# Fitting a nanobody to a cupin domain

How can one binder satisfy a surface that mixes oily side chains with charges of both signs? Nonpolar groups favor burial, while charged groups need partners to replace any water they lose. This is the problem posed by the site on the target, a cupin domain-containing protein from Gammaproteobacteria. Nothing here is measured: all structures and effects are predictions.

Target sequence: MNLHADRSQLAVVRSHELPWLPSPLAGVDRRPLERLGGEVALATSIVRYAPGSHFSRHRHDLGEEFLVLEGTFSDEHGDYPAGSYVRNPPGSEHSPFSRDGCLLFVKLRQMAPADRELVCVRPSGKSWPEGDLEPISRRPLWARADIRVDLERWSAGATGTIGSSGGGAEWLLLEGSLGATSDGLASHQSMTAGTWVRDPQAQLGALTSATGALLWVKRGHLPEEGGAPPIET

Starting nanobody: EVQLVESGGGLVQAGESLRLSCAASGSISRYPFVGWYRQPPGKQREGVAAIFGGDGATYAESVKGRFAISKANAKNTVYLQMNSLRPEDTAVYYCKVGRIGEEYWGQGTQVTVSS

Here is the predicted structure of the unmutated complex.
């Protein structure tokens, strides 16, 4: 099934409004956000593991990148509490499980074929800067060339942009809210936790967070025009 | 920061019910993840039930249909209703709440189910 398959186009999905779809693995459900192809597809999804779930060893063709949103994800290499960011490069293998249950934001088959970098960044535990001094703060999770992945915190009342002129921006609202500063796309007037946005051309413009917000943000990876390769270069 | 205190454990006979409570020292409405876990004698801690993902409850297969988790934000309390208890449900039961970058556990409450 193709879903938002033209990655040069704006997509806004309120993932919390999507039904949970069963996966081939018992105890794992999905809320698809973007998908190009069939069973072996480029995919971005919210994934839910039931408590006590476990799965056989499997291999990540073209890689797997994820953020733990809630609960704890585990494999034979360790435990990844909420806030953990992981990149499993092409050809890597693991046997995942979740004793607690967990919710993940997962991107599959989007890495460069020659990528061999295993990444694991656990939550820092440090406080964010005071909002008066730094209304929008970033914590780097990963970067390569022009592509960056960050956690980004907006204090209440902060105004700014997420979009980029080169390679666009993709983001997931983890906590709080964002809305248009001026009259923008009406369906994006108020975005809450669970909203996923892919904005290759900076169409959303300036945003304001009335409540404060926490985001996962990836910049620089999106094509400017349709037909471009769907993977990181 | 929040502290969690479990209560409602005890000794019961097989087939009986218990209701566990997990009282929080502060607001739990800001913790989208809440869950109950248990550690049977001589075994690793295992998940029992959780509420996360903005959705209803999820359960371990061994307790489905018998246990029910609920979250009472107004009371800052998470509950586990345990019906049709079996000797294999004997364990220390723990509650957990969490959000990105934070998780908190209770100290546990003993549940013993005699045959």
């Amino acid at each position: 099934m193709n879903l938002h398959a033209d990655r040069s186009q704006l997509a806004v999905v309120r993932s919390h409004e999507l039904p949970w779809l069963p996966s081939p693995l018992a105890g794992v459900d999905r809320r698809p956000l973007e998908r190009l192809g069939g069973e072996v597809a480029l995919a971005t999804s919210i994934v839910r593991y039931a408590p006590g779930s476990h799965f056989s060893r499997h291999r990540h063709d073209l890689g797997e990148e994820f953020l733990v949103l809630e609960g704890t994800f585990s494999d034979e290499h360790g435990d990844y509490p909420a806030g953990s960011y992981v990149r499993n490069p092409p050809g890597s293998e693991h046997s995942p499980f979740s004793r607690d249950g967990c919710l993940l934001f997962v991107k599959l088959r989007q890495m460069a074929p020659a990528d061999r970098e295993l990444v694991c960044v656990r939550p820092s535990g440090k406080s964010w800067p005071e909002g008066d001094l730094e209304p929008i703060s970033r914590r780097p999770l990963w970067a390569r060339a022009d592509i960056r992945v960050d956690l980004e915190r907006w204090s209440a009342g902060a105004t700014g942009t997420i979009g980029s002129s080169g390679g666009g921006a993709e983001w997931l609202l983890l906590e709080g809210s964002l809305g248009a500063t001026s009259d923008g796309l009406a369906s994006h007037q108020s975005m809450t936790a669970g909203t996923w946005v892919r904005d290759p051309q900076a169409q959303l413009g300036a945003l304001t967070s009335a409540t404060g917000a926490l985001l996962w943000v990836k910049r620089g990876h999106l094509p400017e025009e349709g037909g471009a390769p769907p993977i990181e270069t | 920061e929040v502290q969690l205190v479990e209560s409602g454990g005890g000794l019961v006979q097989a087939g009986e019910s218990l209701r566990l409570s997990c009282a929080a020292s502060g607001s739990i409405s800001r913790y989208p993840f809440v869950g109950w876990y248990r550690q049977p004698p001589g075994k690793q801690r295992e998940g029992v039930a959780a509420i996360f993902g903005g959705d209803g409850a999820t359960y371990a297969e061994s307790v489905k249909g018998r246990f029910a988790i609920s979250k009472a934000n107004a009371k800052n309390t998470v509950y586990l209703q345990m019906n049709s208890l079996r000797p294999e449900d004997t364990a220390v039961y723990y509650c957990k709440v969490g959000r990105i970058g934070e998780e908190y556990w209770g100290q546990g409450t003993q549940v013993t189910v005699s045959s």

Numbering runs sequentially along each chain and follows no antibody scheme. Each mutant edits the reference, meaning the best binder so far, and is compared with it.

## 1. Binder position 100

Consider I to K at position 100. Does it raise, lower, or preserve predicted binding? It lowers it sharply. In the reference, this CDR3 isoleucine rests against target L69, G83, L174 and L214. The mutant has no reliable placement, plausibly because burying a charge among leucines is costly.

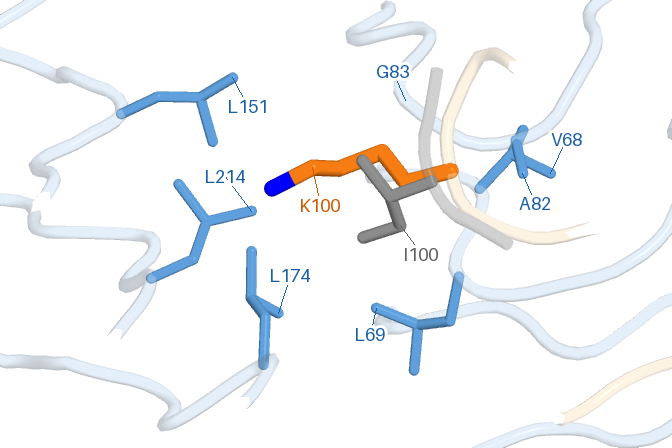
I to K at position 100, laid onto the reference pose near target L69, L174 and L214, with the old side chain gray, the new orange and the target blue. These views use one predicted model apiece and draw its polar contacts as dashes; the text goes by what most predictions agree on, which may be fewer bonds.

## 2. Binder position 99

Might R to K at position 99 be expected to weaken binding? No; binding should be similar. Both side chains form a salt bridge from CDR3 to target E175, suggesting that either positive group serves. The reference keeps arginine.

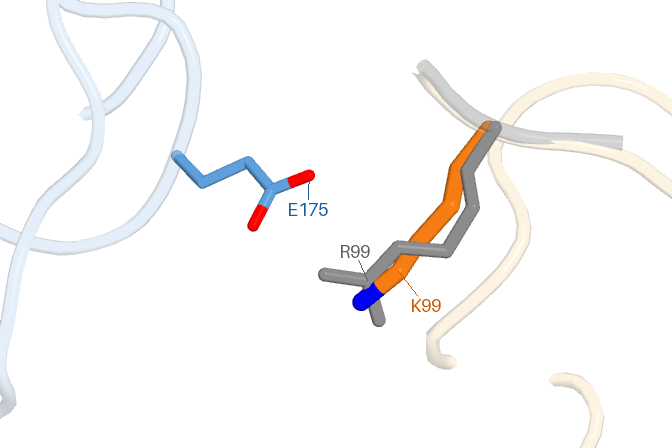
R to K at position 99, with target E175.

## 3. Binder positions 52 and 100

What is the expected affinity change for F to Y at position 52 with I to W at position 100? A large decrease. In the reference, CDR2's F52 touches target R48, E70, G101, C102 and L103, while I100 meets the leucine patch. The mutant cannot be docked convincingly. The added hydroxyl or the bulky indole may fit poorly, but their effects are not separated.

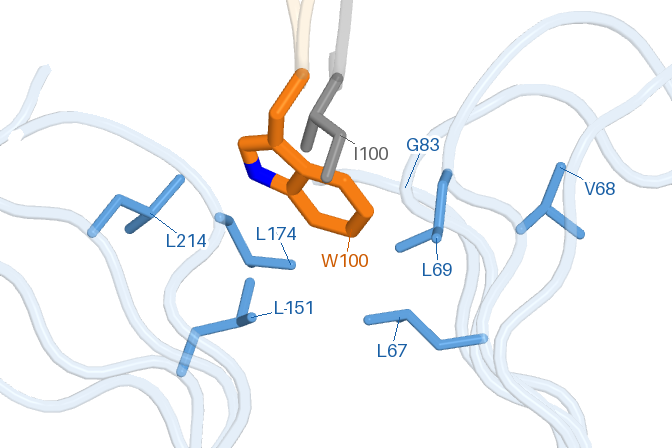
I to W at position 100, with target L67, L69, L151, L174 and L214.

## 4. Binder positions 55 and 100

Does D to V at position 55 with I to Q at position 100 leave predicted binding intact? No, it severely impairs it, and no dependable pose emerges. Binder D55, in CDR2, has no stable target partner in the reference. Suspicion therefore leans toward glutamine's polar amide among the leucines, though valine may contribute.

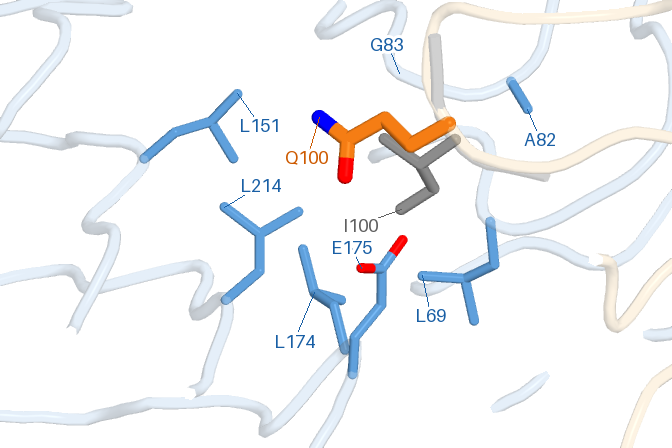
I to Q at position 100, with target L69, L174 and L214.

## 5. Binder positions 53 and 99

Is it true that G to L at position 53 with R to A at position 99 would leave binding unaffected? No, predicted binding drops steeply, and the pose becomes uncertain. Binder G53 in CDR2 hydrogen-bonds through its backbone to target R31 and E70, an approach leucine could obstruct. Alanine cannot form the salt bridge to target E175. Either edit could be responsible.

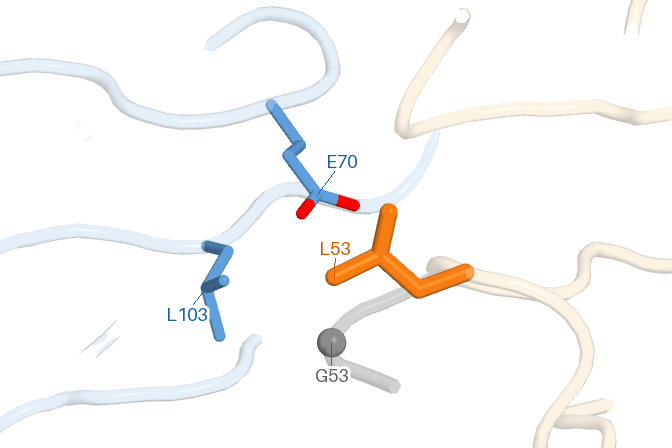
G to L at position 53, laid onto the reference pose near target E70 and L103.

## 6. Binder positions 32 and 33

Does the mutant with P to F at position 32 and F to R at position 33 retain less predicted affinity than the reference? Yes, far less. Both original CDR1 residues lie against target E70, and F33 also covers target G71 and D100. The mutant finds no convincing pose, so a positive charge near these acids apparently cannot make up for altering both rings.

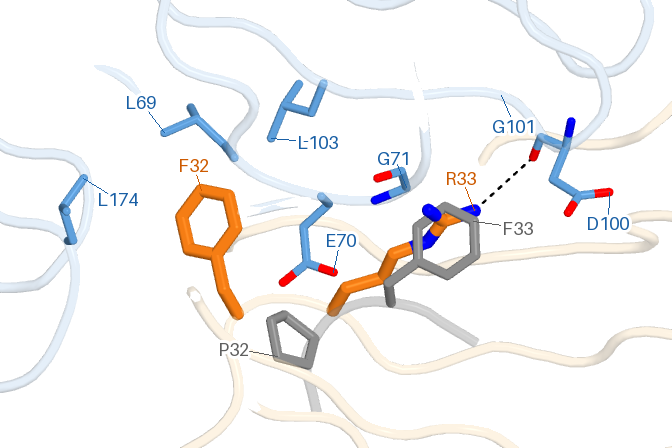
P to F at position 32 and F to R at position 33, with target E70, G71 and D100.

## 7. Binder position 100

Consider I to G at position 100. Does predicted binding rise, fall, or hold? It falls greatly, with no trustworthy pose. Glycine removes the side chain that meets target L69, L174 and L214 and may loosen the loop. Avoiding charge seems insufficient: the patch appears to need filling.

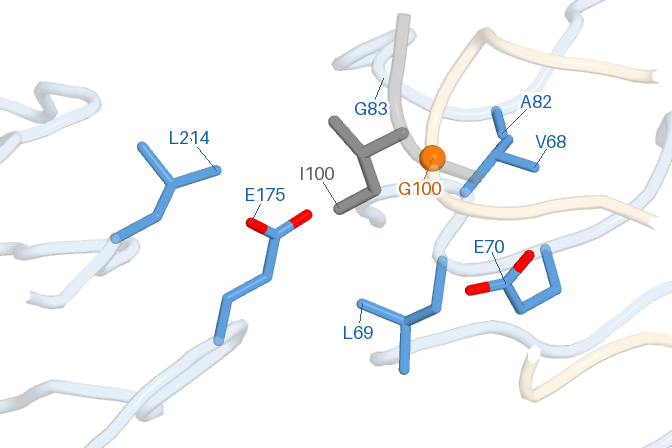
I to G at position 100, with target L69, G83 and L214.

## 8. Binder positions 33 and 101

Might F to Y at position 33 with G to N at position 101 be expected to bind more poorly? No; it should bind better. Tyrosine keeps the ring's contacts with target E70, G71 and D100 and adds a hydrogen bond to that aspartate's backbone. Asparagine, in CDR3, preserves the backbone bond to target A82 and also touches target P123. Either gain could help, and both edits enter the reference.

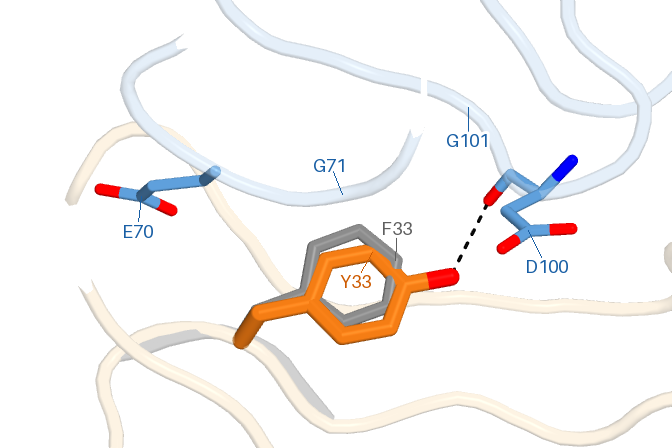
F to Y at position 33, with target E70, G71 and D100.

## 9. Binder position 50

What affinity change is expected from A to T at position 50? A decrease. Both residues only graze target P51 and D100 from CDR2, but their neighbors change. Binder Y33 loses its hydrogen bond and its contact with target G71, meeting target L69 and L103 instead, while binder P32 leaves target E70. The branched threonine may disturb CDR1's seating, which a new salt bridge from binder R45 to target D100 fails to offset.

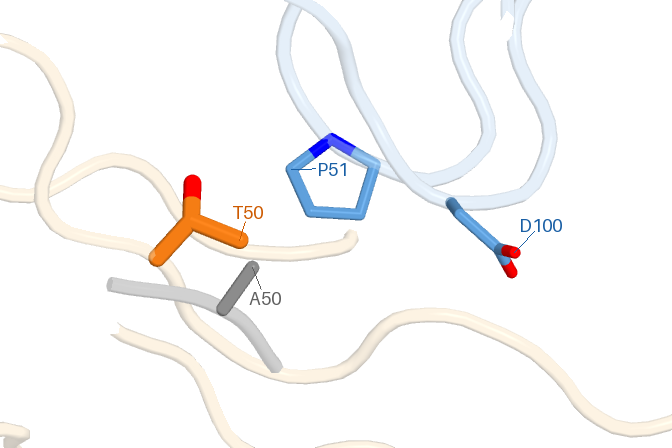
A to T at position 50, with target P51 and D100.

## 10. Binder position 52

Does F to L at position 52 leave predicted binding intact? Yes, and it improves it. Leucine still touches target R48 and C102 but gives up E70, G101 and L103. Binder Y33 also loses packing against target D100, and binder G53 loses its bond to target R31. These losses do not explain the gain; perhaps the smaller side chain sits more comfortably. Leucine joins the reference.

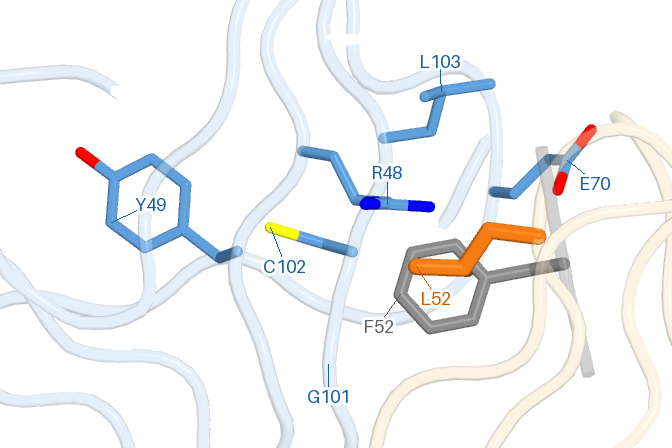
F to L at position 52, with target R48, E70, C102 and L103.

## 11. Binder positions 56 and 100

Is it true that G to S at position 56 with I to F at position 100 would leave binding unaffected? No, it is predicted to rise. Serine turns a glancing CDR2 contact with target R48 into a hydrogen bond. Phenylalanine keeps target L69, G83 and L214, leaves A82, and reaches L67, L151 and L174, plausibly filling the patch more fully. Binder D55 gains a salt bridge to target R31, while binder N101 lets go of target A82 and P123. Neither edit can claim the credit alone, and both are carried forward.

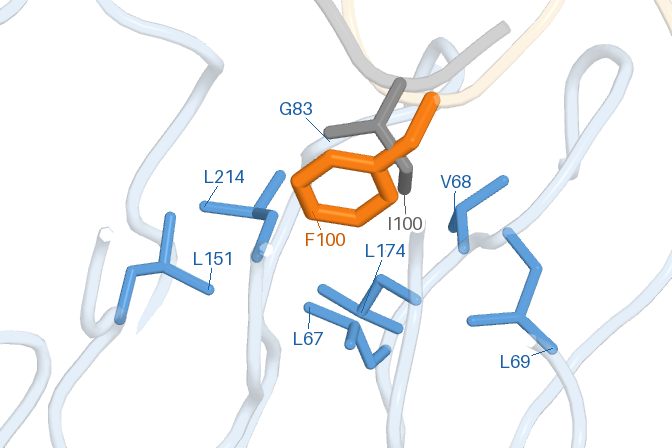
I to F at position 100, with target L67, L69, L151, L174 and L214.

## 12. Binder positions 32 and 96

Does P to Y at position 32 with K to R at position 96 retain less predicted affinity than the reference? Yes, much less. Tyrosine touches target A193 in place of E70, and binder R45 loses its backbone bond to target R99. Arginine keeps lysine's salt bridge from CDR3 to target D100. Losing proline's compact fit is a plausible cause, though the edits are not tested apart.

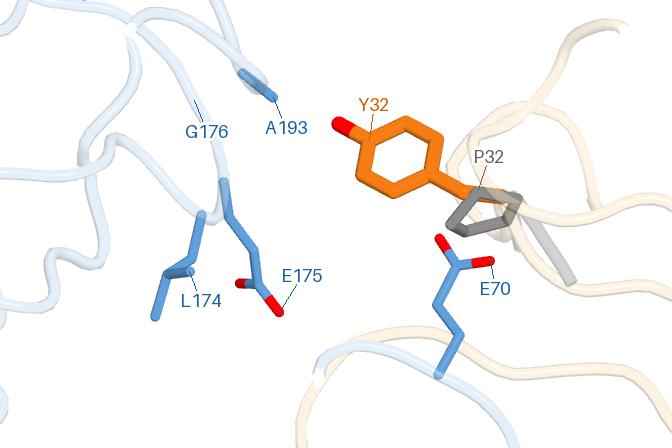
P to Y at position 32, with target E70 and A193.

## 13. Binder positions 55 and 57

Consider D to F at position 55 with A to L at position 57. What happens to predicted binding? It drops sharply. Phenylalanine forfeits the salt bridge to target R31 and finds no lasting partner, while leucine, like alanine, only brushes target R48. Binder R45 loses its bond to target R99, and binder L52 loses a contact with target G101 seen in the current reference. The added oily bulk may unsettle CDR2.

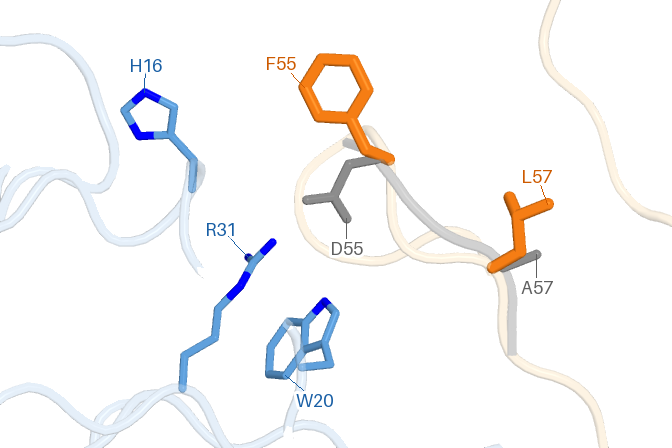
D to F at position 55 and A to L at position 57, with target H16, W20 and R31.

## 14. Binder positions 31 and 101

Might Y to F at position 31 with N to G at position 101 be expected to weaken binding? No; it should be similar. Neither CDR1 ring consistently touches the target. Glycine trades asparagine's hydrogen bond to the target S124 backbone for a backbone bond to target A82. Binder R45 loses its bond to target R99 without evident cost. The reference stands.

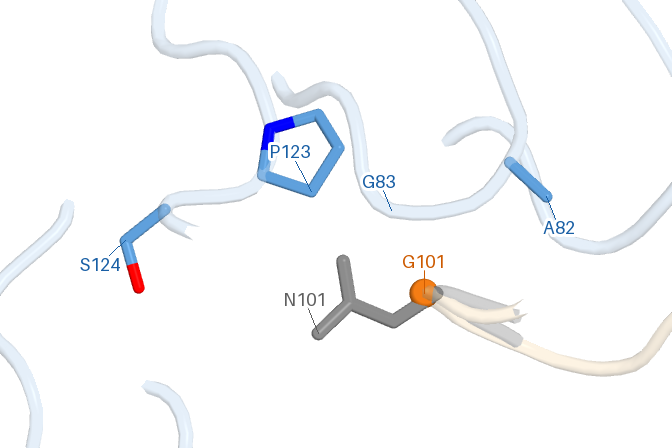
N to G at position 101, with target A82, P123 and S124.

## 15. Binder position 101

What affinity change is expected from N to G at position 101 alone? None to speak of, so the reference keeps asparagine. The same exchange of target S124 for A82 occurs. Binder D55 also loses its bridge to target R31, suggesting that this loss alone does not explain mutant 13. Asparagine's dispensability hints that tyrosine drives mutant 8's gain, although the background now differs.

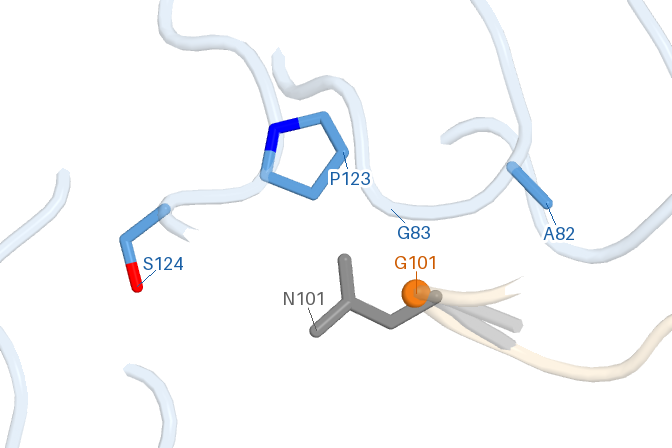
N to G at position 101 alone, with target A82 and S124.

## What does this target want?

The best design is mutant 11, predicted to bind far better than the start. Its confidently modelled interface includes the edited residues Y33, L52, S56, F100 and N101.

Final sequence: EVQLVESGGGLVQAGESLRLSCAASGSISRYPYVGWYRQPPGKQREGVAAILGGDSATYAESVKGRFAISKANAKNTVYLQMNSLRPEDTAVYYCKVGRFNEEYWGQGTQVTVSS

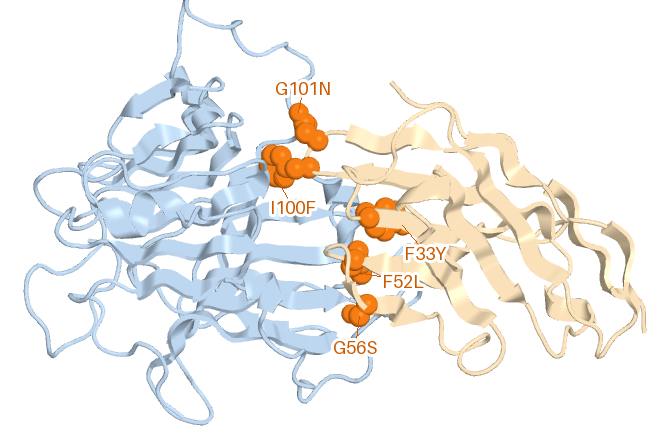
The final complex, with the target pale blue, the binder pale orange and side chains that differ from the start as orange spheres.

The predictions favor a substantial nonpolar side chain at binder position 100, against the target's leucines, with phenylalanine in the best design. Lysine and glycine fare badly there, as do mutants containing glutamine or tryptophan. Nearby, they favor keeping positive charges at binder positions 96 and 99, facing target D100 and E175; position 99 accepts arginine or lysine.

In CDR1, the favored pairing is compact P32 with Y33, whose ring covers target E70 and G71 while it hydrogen-bonds to the target D100 backbone. In CDR2, the predictions favor leucine over phenylalanine at 52, small residues at 50, 53 and 57, and polar D55 and S56 facing target R31 and R48, though most of this evidence comes from paired edits. Binder positions 31 and 101 tolerate the changes tried. The modelled results argue against burying charge among the leucines, leaving that patch empty, or crowding the binder's small residues with larger ones.